How can a small protein grip a surface where oily side chains lie among polar ones? The site considered here, on a GNAT family acetyltransferase from Jannaschia, mixes valines, leucines and a tryptophan with glutamines and an arginine. Covering nonpolar groups is generally favorable, while stripping water from polar groups has a cost.

Target sequence: MGVLLTIPNFILRDATPADAPVLARLANMAGEGLPAHLWAGMAEQGQSAFDVGAARAARTEGAFSWCNARVLTWQGAVVGAAIFYDLTEIPTADDIRTTPPLLRPLVELEAEVPGTRYLNVLAVVPQARRRGVAKRLIADIRSPDDLDLTLIVASENLTARTFYAREGFDELARRPMGPGGPSDLKGDWILMRRRSGQRVGMDGPIPSS

Starting minibinder, 68 residues: SDEEIERLFERLWEAYLENPDDPRFSAFNDALADVPGASREERRAAFRAAFLQMYAFGHSAALEEMLE

Backbone model:
């Protein structure tokens, strides 16, 4: 009997508005429960935290949006997602000052890496872990300008930090987490970067068009 | 295994058909929101999509409890 190779048939696609509920749950996984904590504070009567998160992911504006998401699917089920966008603006000192203290360390870290492609969410559902989903999603993140990739990870998430180190990310900076978050979310936020291979001056002729 | 996943789906779908209004299936409500004229096959596909998504999130024990 020959060995049957059972390789999952994952399909990579752009997200759609219908993915908004699953993107909210994946964002909460990637954010260590901070998203659901924030959404709970925004919820109106009869609304769950994840109802708020889904509504926000369904918008076409803002960084947290299906418009910025790529998903990996298995038999139609979303098994992982990446939400990423370029950090093109440098927040002013006033922007940082008016940011709620809970979120300020994150905004301050983002302010250190303008001009990078920022990976806001990278998450894999429990049943698809250790099958290369996260690696495939990172490999799909391309930039016409070959930008450095950046992300923020919780200091206590050793599994994710080990994964990012293996993917070539190095720690650039860290800041203590702000007050008022989930009681079990402690430690630092760590900014990490993976440098591109971009060179000044190109190795060969640049097409003039 | 794929066989176990499919067997669980079929049992849940049959249970749903016997009593679609049972509150134990409330987790499927958004996927099964009525569309006028939706065929049984269309409802089955929507139910299956919701089932697979819950399974992917590791909710197999909760799905099995719906059969109790």

All structures and binding effects here are computed, and none is measured. Each variant is made from the best design so far, called the reference, and mutations are always in the binder.

Variant 1. The starting design has no reliable placement on the target, so its residues have no assignable contacts. What follows from Ile5→Phe in helix 1, with Arg48→Leu and Phe57→Tyr in helix 3?

Prediction: The variant is predicted to bind more weakly. It cannot be placed reliably either, so contacts offer no explanation.

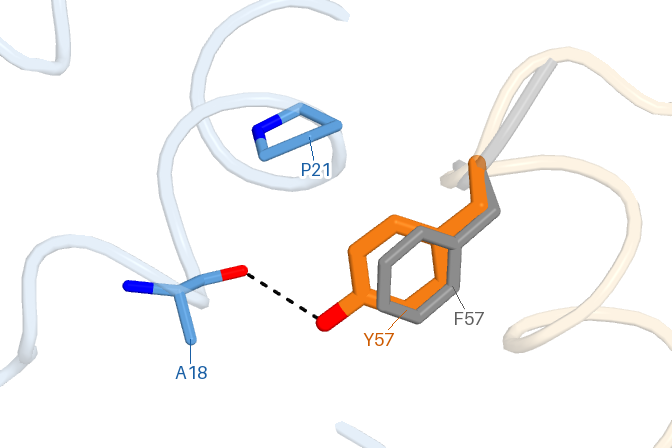
Phe57→Tyr near target Ala18 and Pro21, with the old binder overlaid on the new pose (old side chain gray, new orange, target residues blue). Throughout, dashed lines are the polar contacts of just the one model drawn; the description keeps to bonds found in a majority of the models.

Variant 2. Again from the start, what do Arg48→Gln, Leu52→Trp and Gln53→Glu do in helix 3?

Prediction: Together they are expected to hurt. They add bulk and make the net charge more negative, but the pose remains uncertain and the cause unknown.

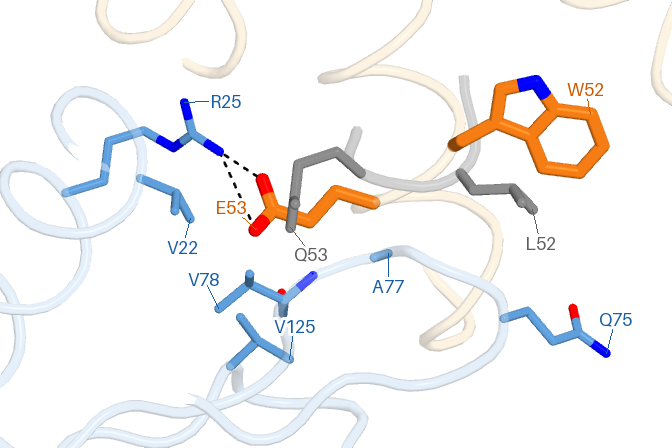
Gln53→Glu and Leu52→Trp, with target Val22, Arg25, Gln75 and Val78.

Variant 3. What about Gln53→Glu alone, which trades an amide for a carboxylate of similar shape?

Prediction: The predicted effect is negative. A charge may be unwelcome here, though there is no dependable structure to show why.

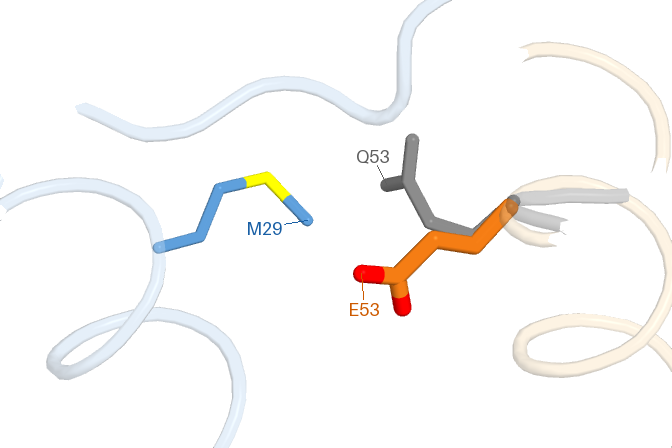
Gln53→Glu near target Met29, with the old binder overlaid on the new pose.

Variant 4. How does helix 3 respond to Arg48→Glu, Gln53→Leu and Ala56→Asn?

Prediction: The set is predicted to be deleterious. No clear binding mode emerges, and the mutations cannot be judged separately.

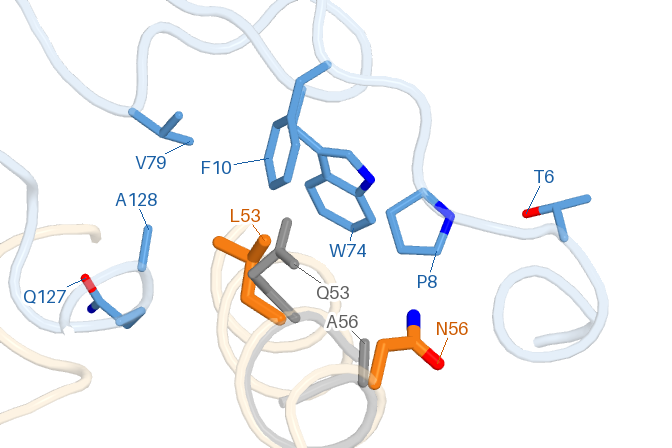
Gln53→Leu and Ala56→Asn near target Trp74, Val79 and Gln127, with the old binder overlaid on the new pose.

Variant 5. What happens when Ala56→Trp replaces a methyl group with a large aromatic side chain?

Prediction: The mutation is predicted to be neutral. This added bulk does not settle the pose, and the starting design remains the reference.

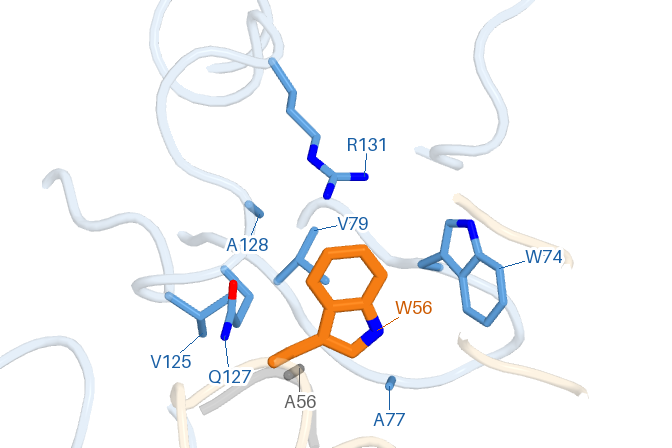
Ala56→Trp, with target Trp74, Val79, Val125 and Gln127.

Variant 6. What comes of Tyr55→Phe and Ala56→Leu in helix 3, with His59→Glu in helix 4?

Prediction: This variant is predicted to bind far more tightly and becomes the reference. It has a defined pose, in which binder Leu56 nestles against target Trp74, Val79 and Val125, and its backbone hydrogen-bonds to the backbone of target Gln127. Binder Glu59 forms a salt bridge with target Arg25, while Phe55 only grazes target Gln127.

A plausible reading is that leucine fits a nonpolar patch that neither alanine nor tryptophan suits, while the charge pair helps orient the binder. No mutation can take the credit alone.

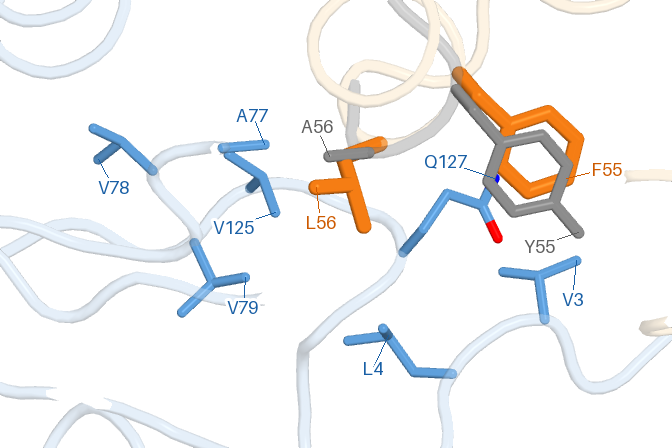
Ala56→Leu and Tyr55→Phe, with target Val79, Val125 and Gln127.

Variant 7. Binder Ala49, in helix 3, just reaches target Gly76 and Ala77. What is the effect of Ala49→Ile?

Prediction: It is expected to help, and it is carried forward. Ile49 rests against target Gly76, and binder Asp2 gains contact with target Leu4. Glycine leaves its backbone exposed, and a larger nonpolar side chain probably covers that surface better than alanine does.

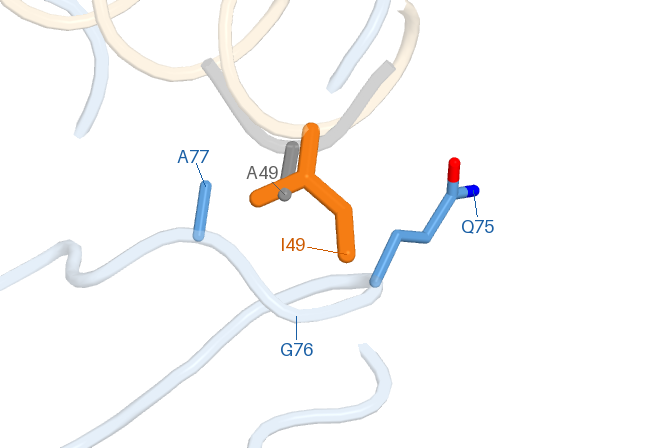
Ala49→Ile beside target Gln75, Gly76 and Ala77.

Variant 8. In helix 1, binder Asp2 contacts target Leu4 and hydrogen-bonds to its backbone, and binder Ile5 lies against target Met1 and Leu4. Binder Ile49 covers target Gly76. How do Asp2→Glu, Ile5→Leu and Ile49→Val fare?

Prediction: The variant is superior by the score and becomes the reference. Val49 meets both target Gly76 and Ala77, and binder Leu56 gains contact with that same alanine. Helix 1 loosens its hold, with Glu2 only brushing target Val3 and Leu4, and Leu5 skimming target Trp74. Closer seating of helix 3 may outweigh those losses, although the effects are not separated.

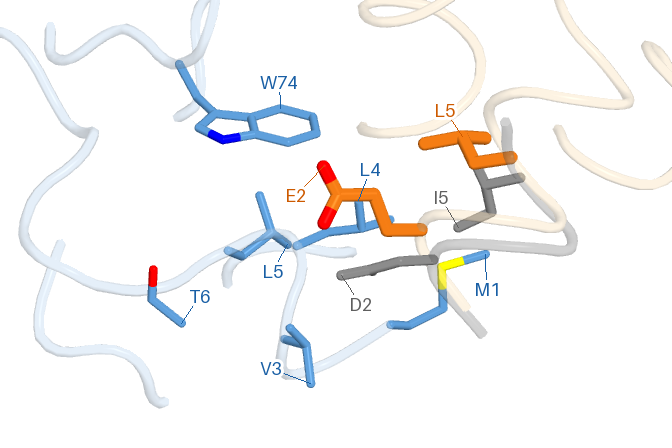
Asp2→Glu and Ile5→Leu, with target Met1, Val3, Leu4 and Trp74.

Variant 9. Binder Phe55 now leans on target Gln127. What does Phe55→Met do?

Prediction: Predicted binding is about unchanged, and the reference stays. Met55 makes only faint contact with target Gln127, and binder Leu56 loses its contact with target Ala77. An aromatic ring therefore seems dispensable at position 55.

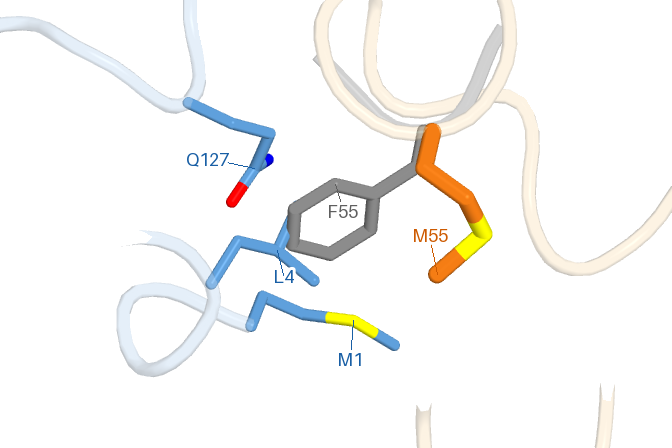
Phe55→Met, with target Met1, Leu4 and Gln127.

Variant 10. Binder Ser1 has no steady partner, and Glu2 brushes target Val3 and Leu4. Binder Phe57 sits against target Val22, Arg25, Leu26, Met29 and Val125. What results from Ser1→Ala, Glu2→Ile and Phe57→Arg?

Prediction: The predicted effect is strongly negative, and the defined pose is lost. Arg57 is the likeliest cause, since it would put a positive charge on a mostly nonpolar surface beside target Arg25, but the other mutations may contribute.

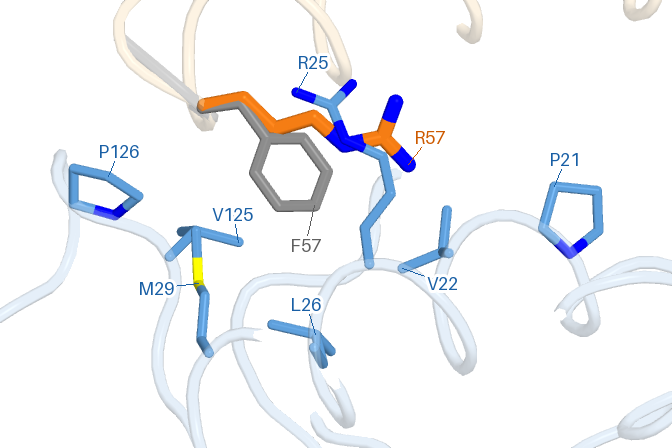
Phe57→Arg overlaid on the reference pose, with target Val22, Arg25, Leu26, Met29 and Val125.

Variant 11. Binder Leu56 contacts target Leu5, Trp74, Ala77, Val79 and Val125. Binder Gly58, in a loop, lightly touches target Gln127, and Glu59 pairs with target Arg25. What do Leu56→Glu, Gly58→Glu and Glu59→Tyr bring?

Prediction: Much weaker binding is predicted, with no trustworthy placement. Burying a carboxylate at 56, losing glycine's backbone freedom and removing the salt bridge could each be costly.

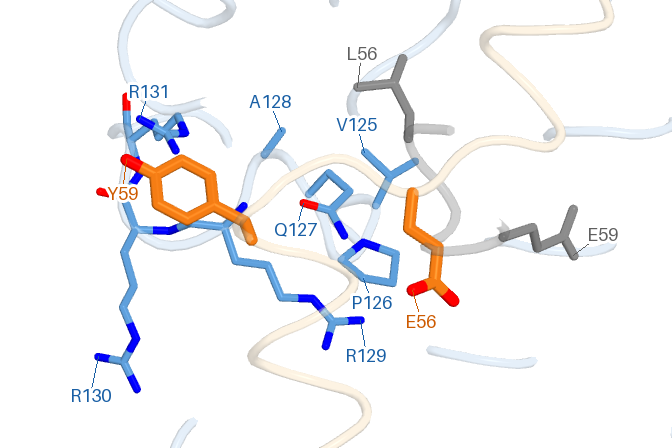
Leu56→Glu and Glu59→Tyr overlaid on the reference pose, with target Val125 through Arg131.

Variant 12. Binder Leu52 lies against target Trp74 and Gln75, while binder Leu56 and Phe57 occupy the patches just described. How do Leu52→Met, Leu56→Glu and Phe57→Tyr compare with the reference?

Prediction: They are predicted to be highly deleterious. The pose again becomes uncertain. Charge at position 56 is a suspect shared with the previous variant, though the added hydroxyl at 57 may also matter.

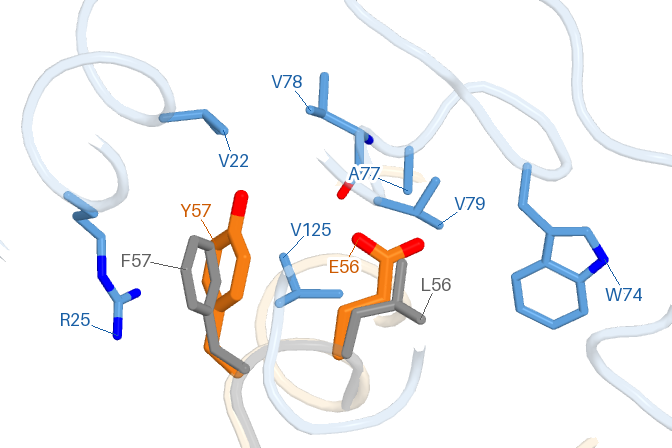
Leu56→Glu and Phe57→Tyr overlaid on the reference pose, with target Val22, Arg25, Trp74, Val79 and Val125.

Variant 13. Binder Gln53 touches target Val22, Ala77 and Val78 and hydrogen-bonds to the Val78 backbone. Binder Gly58 borders target Gln127, and Glu59 holds the salt bridge. What about Gln53→Met, Gly58→His and Glu59→Phe?

Prediction: The variant is far inferior by the score and has no well-defined binding mode. Methionine cannot replace the amide's hydrogen bond, nor phenylalanine the charge pair, so lost polar interactions are a reasonable explanation. Histidine could also strain the loop.

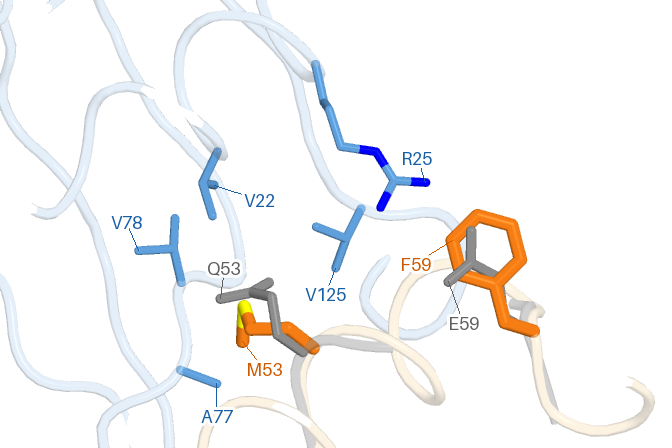
Gln53→Met and Glu59→Phe overlaid on the reference pose, with target Val22, Arg25, Ala77 and Val78.

Variant 14. Binder Arg48 hydrogen-bonds to target Gln75. What is the effect of Arg48→Met alone?

Prediction: It is expected to hurt greatly, and the binder can no longer be placed with confidence. Methionine keeps a long side chain but lacks arginine's charge and hydrogen-bond donors, which suggests that the polar tip matters, perhaps through its bond to target Gln75.

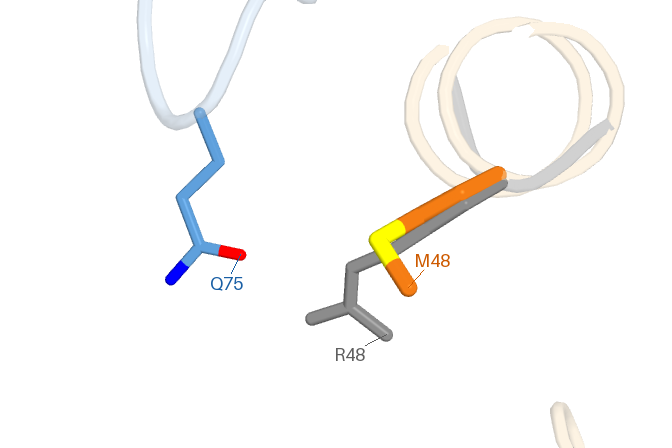
Arg48→Met overlaid on the reference pose, beside target Gln75.

Variant 15. Binder Ser1 has no lasting contact, Leu56 covers the patch around target Trp74, and Phe57 meets target Val125 and the helix bearing Leu26 and Met29. What follows from Ser1→Met, Leu56→Met and Phe57→Tyr?

Prediction: The variant is predicted to bind far more weakly, although it keeps a pose. Binder Met1 finds no steady partner. Met56 retains target Trp74, Val79, Val125 and the backbone hydrogen bond, and adds packing against target Gln127, but loses target Leu5 and Ala77. Tyr57 loses target Leu26 and Met29, and binder Val49 loses target Ala77. These conservative mutations appear to spoil a close fit, though their shares are unknown.

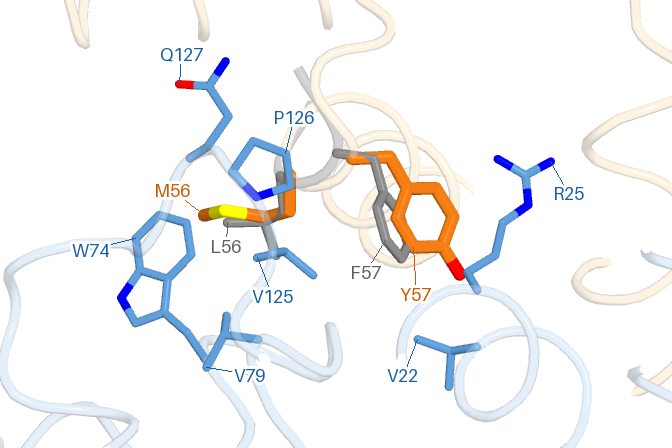
Leu56→Met and Phe57→Tyr, with target Val22, Arg25, Trp74, Val79 and Val125.

The best design is variant 8, predicted to bind far more tightly than the start. It carries Asp2→Glu, Ile5→Leu, Ala49→Val, Tyr55→Phe, Ala56→Leu and His59→Glu.

Final sequence: SEEELERLFERLWEAYLENPDDPRFSAFNDALADVPGASREERRAAFRVAFLQMFLFGESAALEEMLE

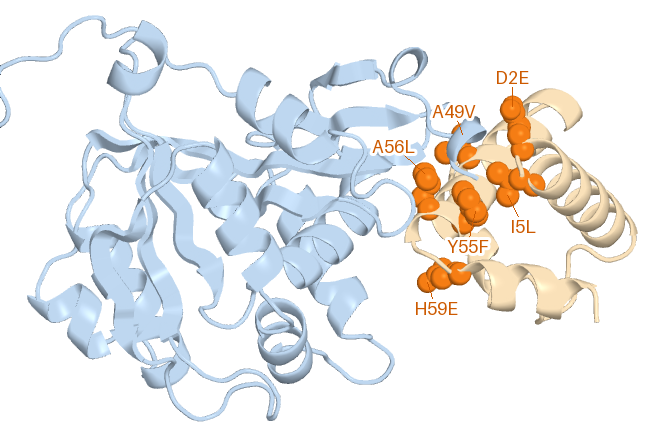
The final complex, with the target pale blue, the binder pale orange and side chains that differ from the start as orange spheres.

For this target, the predictions favor an interface carried by binder helix 3. Its nonpolar center is Leu56, against target Trp74, Val79 and Val125, and Phe57, against target Val22, Leu26 and Met29. Binder Leu52 adds cover over target Trp74, and a branched nonpolar residue at 49 covers target Gly76. Position 55 accepts phenylalanine or methionine.

Around that center, the predictions favor matched polar partners: binder Arg48 for target Gln75, binder Gln53 for the backbone of target Val78, and binder Glu59 for target Arg25. The clearest thing to avoid is trading Arg48 for a nonpolar side chain. On the less direct evidence of combined mutations, the predictions also disfavor charge at 56 or 57, methionine at 56 with tyrosine at 57, and loss of the polar contacts at 53 and 59.